Nanobody designs against a Pocillopora BTB domain-containing protein

The target is a BTB domain-containing protein from the coral Pocillopora, and the sequence used may be only one domain of it.

Target sequence: MMLSPRKTEEEEGKEDLTNNQLDFSQPWHFSDVVLKVEEERFHVHRSILSMWSPTFSKMFTSGFREKTAEEVPLPGKIASQIREMLLAIYPTSAKEIDDENYSFLLDLAREYMIEKLTEKCEDFLIHKLRWPRQQHSSQCLDLLVTAQSYNLERLQEECIKNAGNLSRQELNSHSKRHEILLPNYRKLVDGIMERMENKLMELQRHSSGFGLY

Starting nanobody: QVQLVESGGGLVQAGGSLRLSCAASRRISDLETMAWFRQAPGKEREFVAKISDYRGRKTYGDSVKGRFTISRDNAEYLVYLQMDSLKPEDTAVYYCAASERFFTSTSEEKFDYWGQGTQVTVSS

The site combines a helical face (target D123, F124, H127 and K128) with the loop after it (W131 to Q134) and two acid-rich loops (K7 to E15 and K95 to E100). The starting nanobody meets it with all three CDRs. Numbering is sequential along each chain rather than by an antibody scheme, and residues belong to the binder unless marked as the target's. All structures and effects on binding described here come from prediction, not from laboratory tests.

Design 1. The edits to the starting nanobody are I28->E/D30->G/F102->N. In CDR1, I28 has no stable contact and D30 grazes target W131 and H136. In CDR3, F102 lies against target E96, I97, D98 and F124 and hydrogen-bonds to target D99 through its backbone. Under these edits, predicted affinity goes up, and all three are kept. The pose shifts: N102 retains the backbone bonds, E28 and G30 touch the target only lightly, and Y54 gains a hydrogen bond to the backbone of target F124. The better seating may explain the gain, but no single edit can be credited.

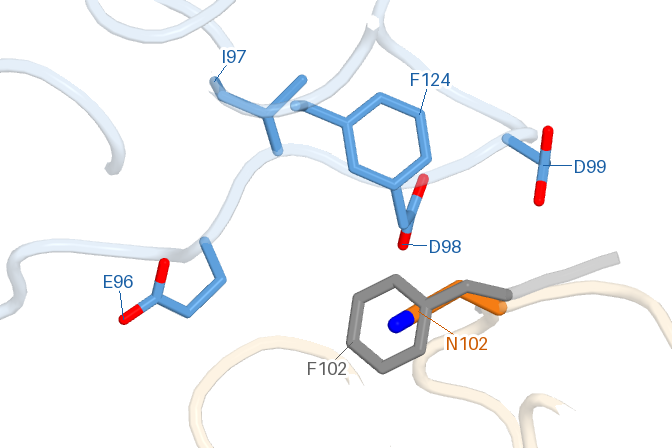
F102->N beside target E96, I97, D98, D99 and F124, with the old side chain gray, the new one orange and the target's residues blue. Dashes in these pictures mark polar contacts in a single prediction; the description keeps to bonds found in a majority of the models.

Design 2. The edit is Y54->F in CDR2, where the tyrosine rests on target D123, F124 and H127 and bonds to the backbone of target F124. Checked in silico, it looks like a large downgrade and is dropped. No reliable pose emerges. Only the hydroxyl has been removed, so its hydrogen bond probably helps to seat the ring on the helix.

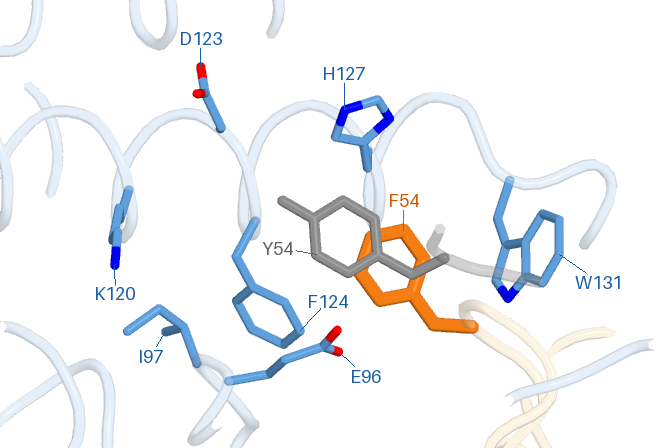
Y54->F with target D123, F124, H127 and W131.

Design 3. The edit is T104->A in CDR3, where the threonine presses against target K95. If it is made, the binder is predicted to bind better, so it is carried forward. The pose shifts again, and A104 only brushes target K95 and D98. A smaller side chain may let CDR3 settle more easily beside this loop.

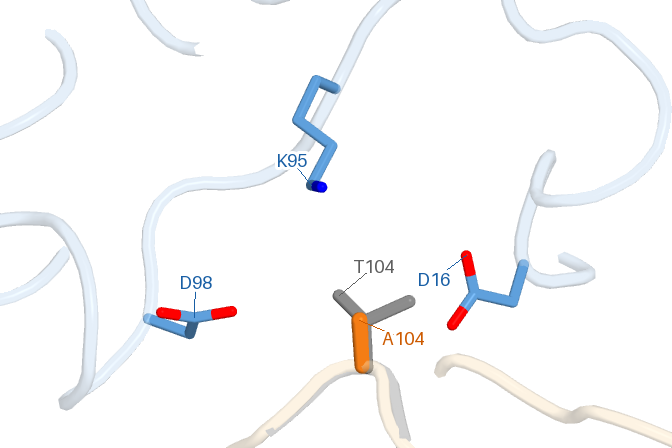
T104->A near target D16, K95 and D98, with the old binder laid onto the new pose.

Design 4. The edits are D53->F/K58->A, both in CDR2. D53 contacts target H127, and K58 pairs backbone to backbone with target K14 and D16. Under this pair, modelled affinity rises, giving a new best design so far. F53 lies against target W131, while A58 contacts target G13 and keeps the bond to K14. L31 gains a backbone bond to target W131 and framework R19 a salt bridge to target E10, though R101 loses its bridge to target E100. An aromatic ring plausibly suits tryptophan, but the two edits are not separated.

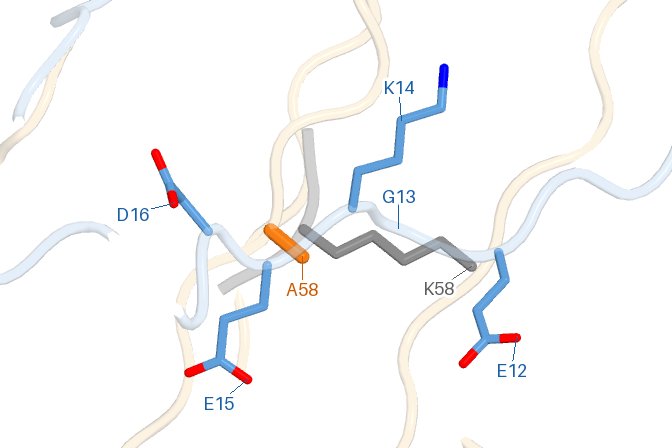
K58->A along target E12, G13, K14, E15 and D16.

Design 5. The edits are E28->P/Y54->A. E28 grazes target Q134, and Y54 sits on target D123, F124 and H127. Checked in silico, the pair looks like a major step down, and neither is kept. P28 makes no lasting contact, A54 hardly reaches target H127 and W131, and E32 loses its hydrogen bond to target H127. Stripping the ring from the helix is the likelier cause, although proline may also distort CDR1.

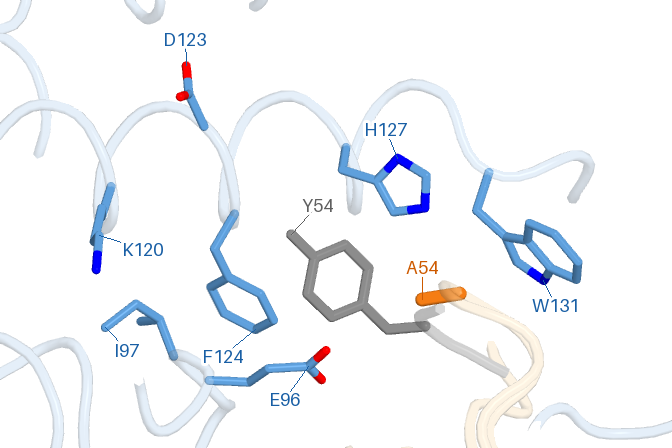
Y54->A with target D123, F124, H127 and W131.

Design 6. The edits are L31->N/G56->K/N102->E, one in each CDR. Their backbones bond to target W131, K14 and D99 respectively, and N102 also touches target D98 and F124. If these are made, the binder is expected to bind far worse, so they are discarded. K56 adds a salt bridge to target E11, but N31 loses its contact, E102 leaves target F124, and the hydrogen bonds from E32 and Y54 to the helix disappear. The new charge pair apparently cannot offset those losses, whichever edit causes them.

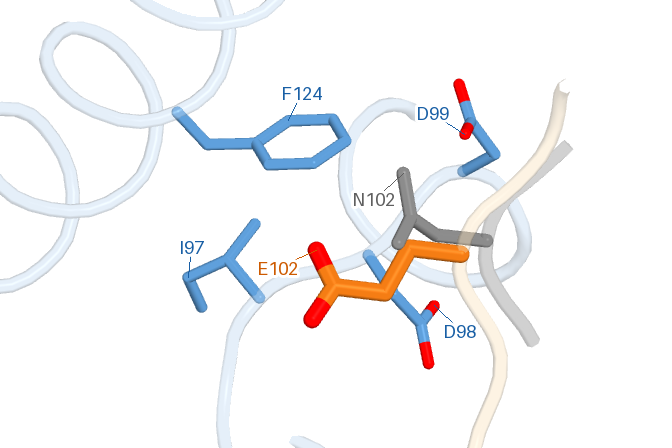
N102->E beside target I97, D98, D99 and F124.

Design 7. The edits are G30->H/Y54->V. G30 lightly touches target P132, and Y54 holds its place on target D123, F124 and H127. Under these edits, computed affinity falls sharply, and the best design so far stands. V54 contacts target F124, H127 and K128 without tyrosine's hydrogen bond, and H30 skims target Q134 and Q135. L31 and E32 lose their bonds to the target. Hydrophobic contact alone seems insufficient at 54, though histidine may share the blame.

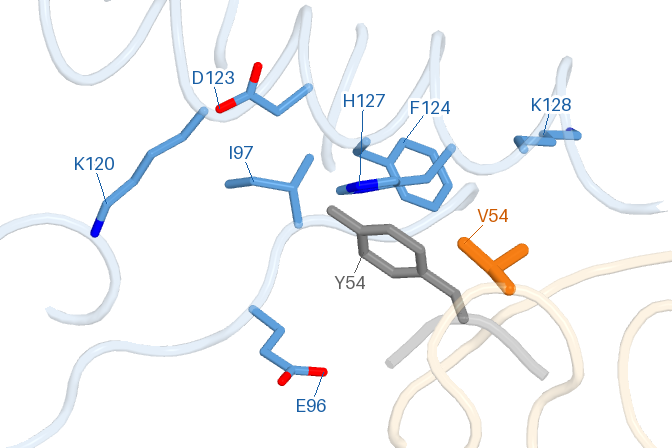
Y54->V with target D123, F124, H127 and K128.

Design 8. The edits are R27->T/F53->L. R27, in CDR1, has no consistent contact, and F53 leans on target W131. Checked in silico, this looks like a downgrade and is set aside. T27 gains a backbone bond to target Q134 and L53 still meets target W131, but L31 loses its bond to that tryptophan. Leucine may be a poorer partner for the indole than a flat ring, although neither edit is tested alone.

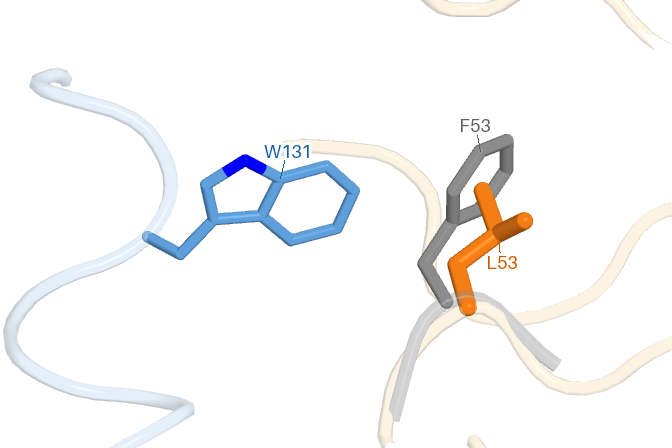
F53->L next to target W131.

Design 9. The edit is A104->R, where alanine just reaches target K95 and D98. If it is made, the binder is predicted to bind much worse, so alanine stays. R104 lies against target K95, bringing positive charges together, and L31 loses its bond to target W131. Repulsion and bulk probably both count, consistent with the earlier gain from shrinking this residue.

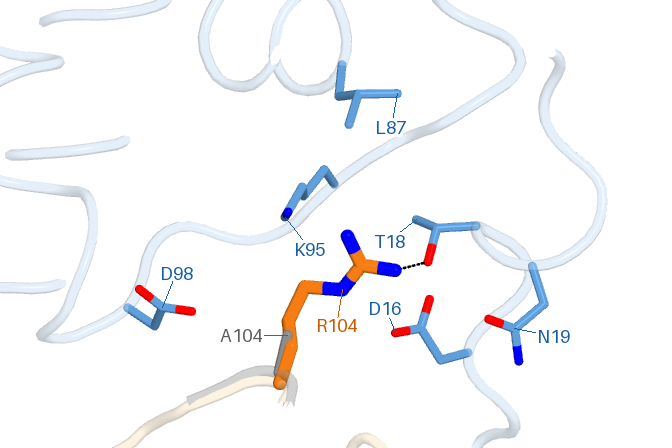
A104->R among target D16, T18, N19, L87, K95 and D98.

Design 10. The edits are I51->W/G56->M/A104->I. In CDR2, I51 rests on target G13 and G56 pairs with the backbone of target K14, while A104 sits lightly by target K95 and D98. Under these edits, predicted affinity drops steeply, and none is retained. The complex has no dependable pose. All three add bulk near the target, so crowding is plausible but cannot be assigned to one position.

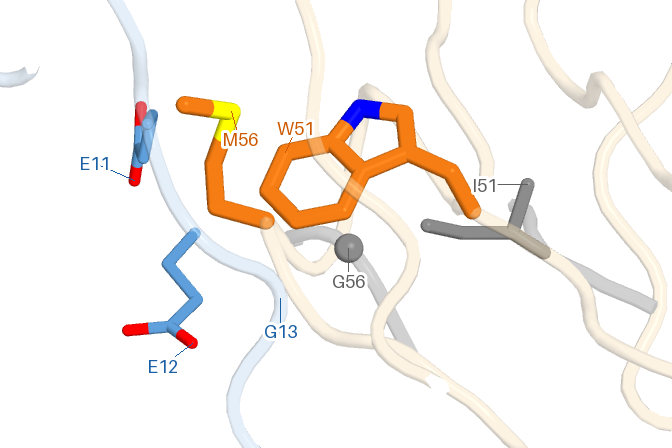
I51->W/G56->M near target E11, E12 and G13.

Design 11. The edits are E32->Y/R55->K. E32, in CDR1, hydrogen-bonds to target H127, and R55, in CDR2, forms a salt bridge with target E96. Checked in silico, the pair looks like an upgrade and becomes the best design so far. Y32 lies against target F124, H127, K128 and W131, bonding to H127 and the backbone of K128, while K55 preserves the bridge. E28 now rests on target P132 and R133, and G30 pairs with the backbone of target P132. Tyrosine's mix of ring surface and hydrogen bonding is the likely source, though the edits come together.

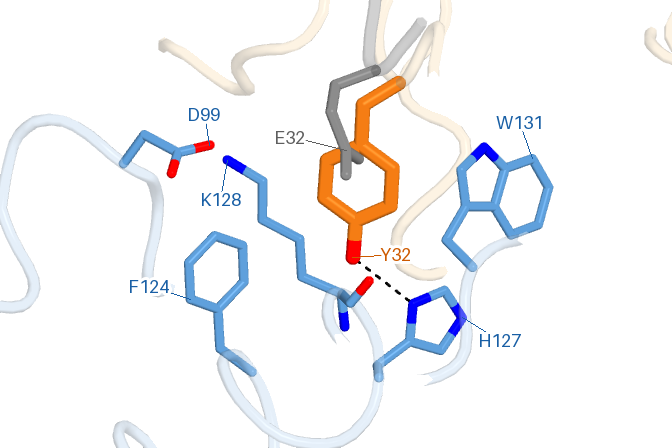
E32->Y with target D99, F124, H127, K128 and W131.

Design 12. The edits are Y32->V/I51->L. Y32 spans target F124, H127, K128 and W131, and I51 contacts target G13. If they are made, the binder is expected to bind far more weakly, so both are dropped. V32 reaches only target W131, L51 scarcely meets target G13, and E28 and G30 lose their hold on target P132. Valine is probably too short to bridge helix and loop, and leucine may add to the loss.

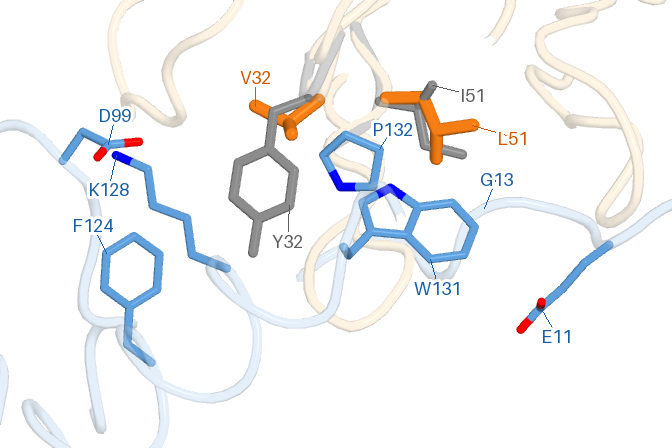
Y32->V/I51->L with target E11, G13, F124, K128, W131 and P132.

Design 13. The edits are A58->S/N102->D/A104->S. A58 meets target G13 and K14, N102 contacts target D98 and bonds to D99, and A104 grazes target K95 and D98. Under these edits, modelled affinity holds steady, and they are not carried forward. S58 adds bonds to target E15 and D16, D102 keeps the backbone bonds to target D99, and S104 bonds to target D98. Y32 loses its bond to target K128. Similar-sized residues seem tolerated here, though gains and losses could be cancelling.

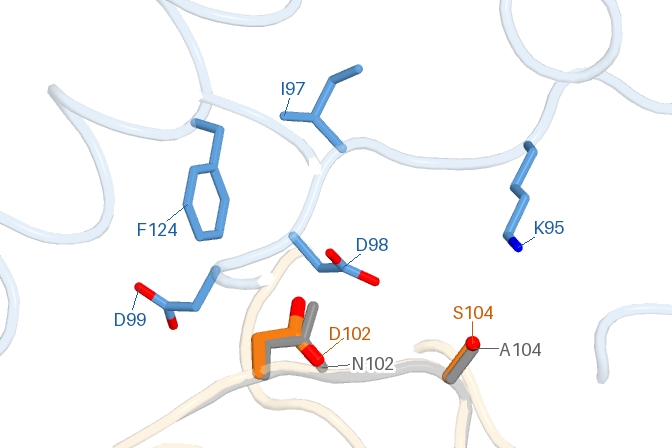
N102->D/A104->S beside target K95, I97, D98, D99 and F124.

Design 14. The edits are Y32->N/Y54->T/K55->D. Both tyrosines lie on target F124 and H127, and K55 pairs with target E96. Checked in silico, the set looks like a severe downgrade and is discarded. No credible pose is found. Removing both rings and placing an acid opposite a glutamate could each contribute.

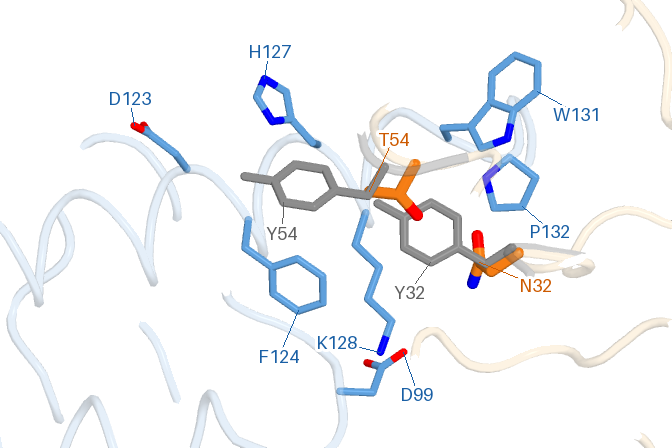
Y32->N/Y54->T with target D123, F124, H127, K128 and W131.

Design 15. The edit is G30->I, where glycine pairs with the backbone of target P132. If it is made, the binder is predicted to bind much less well, so glycine stays. I30 contacts target P132 and H136, but the backbone bond is gone and E28 comes off target P132 and R133. Glycine likely permits a close approach that a bulky side chain prevents.

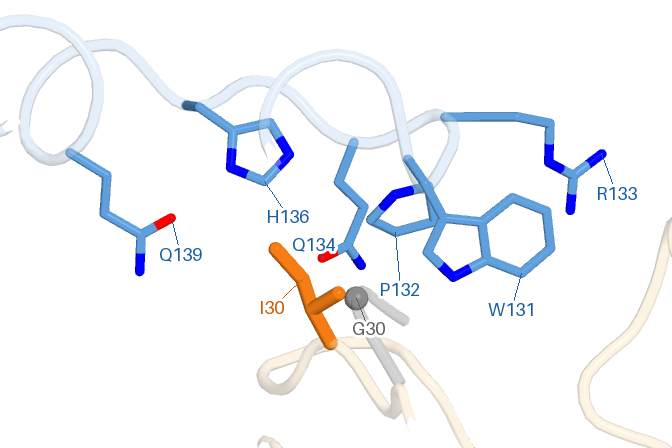
G30->I by target W131, P132, R133, Q134 and H136.

Design 16. The edits are F53->W/Y54->R. F53 rests on target W131, and Y54 on target F124 and H127. Under this pair, computed affinity goes down heavily, and neither is kept. W53 only skims target W131, R54 hardly contacts target I97 and F124, and Y32 comes off target F124. The larger residues appear to loosen the aromatic cluster, with their shares unknown.

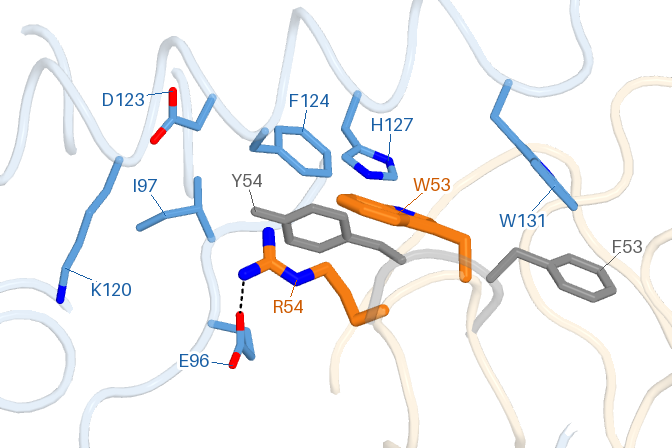
F53->W/Y54->R with target I97, F124, H127 and W131.

Design 17. The edit is A58->R, where alanine contacts target G13 and bonds to the backbone of target K14. Checked in silico, it looks like a wash, and alanine is retained. The pose shifts, leaving R58 loosely near target E9 and G13 to D16, while R19, I51 and G56 lose contacts with that loop. The contacts do not explain why this costs so little, though the loop may be flexible.

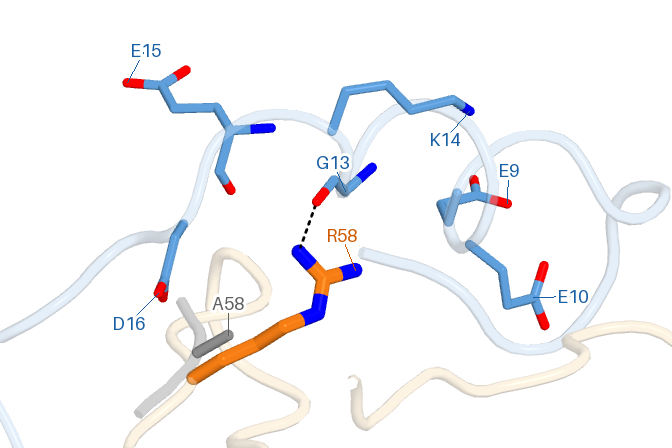
A58->R along target E9, E10, G13, K14, E15 and D16.

Design 18. The edit is R26->K in CDR1, where arginine brushes target Q134. If it is made, the binder is expected to bind about equally well, and the edit is not adopted. K26 brushes the same residue, as might be expected of a conservative swap at the rim.

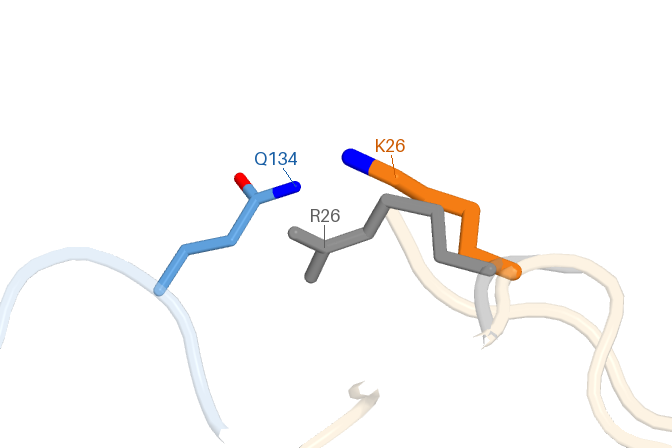
R26->K near target Q134.

The best overall is design 11, which has a confidently modelled interface and is predicted to bind far better than the start. It carries I28->E/D30->G/E32->Y/D53->F/R55->K/K58->A/F102->N/T104->A.

Final nanobody: QVQLVESGGGLVQAGGSLRLSCAASRRESGLYTMAWFRQAPGKEREFVAKISFYKGRATYGDSVKGRFTISRDNAEYLVYLQMDSLKPEDTAVYYCAASERNFASTSEEKFDYWGQGTQVTVSS

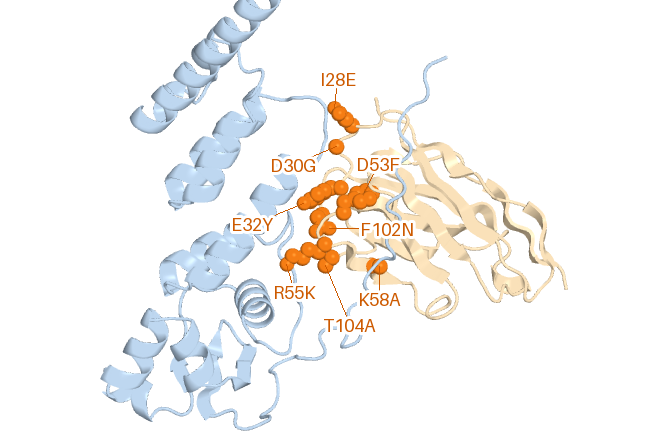
The whole final complex, with the target pale blue, the binder pale orange and side chains that differ from the start as orange spheres.

The predictions favor an aromatic cluster on target F124, H127, K128 and W131, supplied by Y32, F53 and Y54. Every design that replaces Y54 fares far worse, even with phenylalanine, although its early hydrogen bond is not seen in the final model. They also favor glycine at 30, where CDR1 meets the backbone of target P132, and a small residue at 104 beside target K95.

Around this core, the favored design places K55 and R57 against target E96, and K110 against target E100. Backbone bonds from G56, A58 and framework I70 and R72 hold the loop around target E11 to K14, with salt bridges from R19 and R72 to target E10 and E11. N102 bonds to target D99 through its backbone. Positions 26 and 58 appear tolerant.

The predictions argue against losing either tyrosine, adding bulk at 30 and putting a large positive side chain at 104. Less certainly, since these edits come only in combination, they disfavor enlarging 51 or 56, replacing L31 or F53, and an acid at 55. Extra contacts at the edge do not appear to compensate for disturbing the aromatic cluster.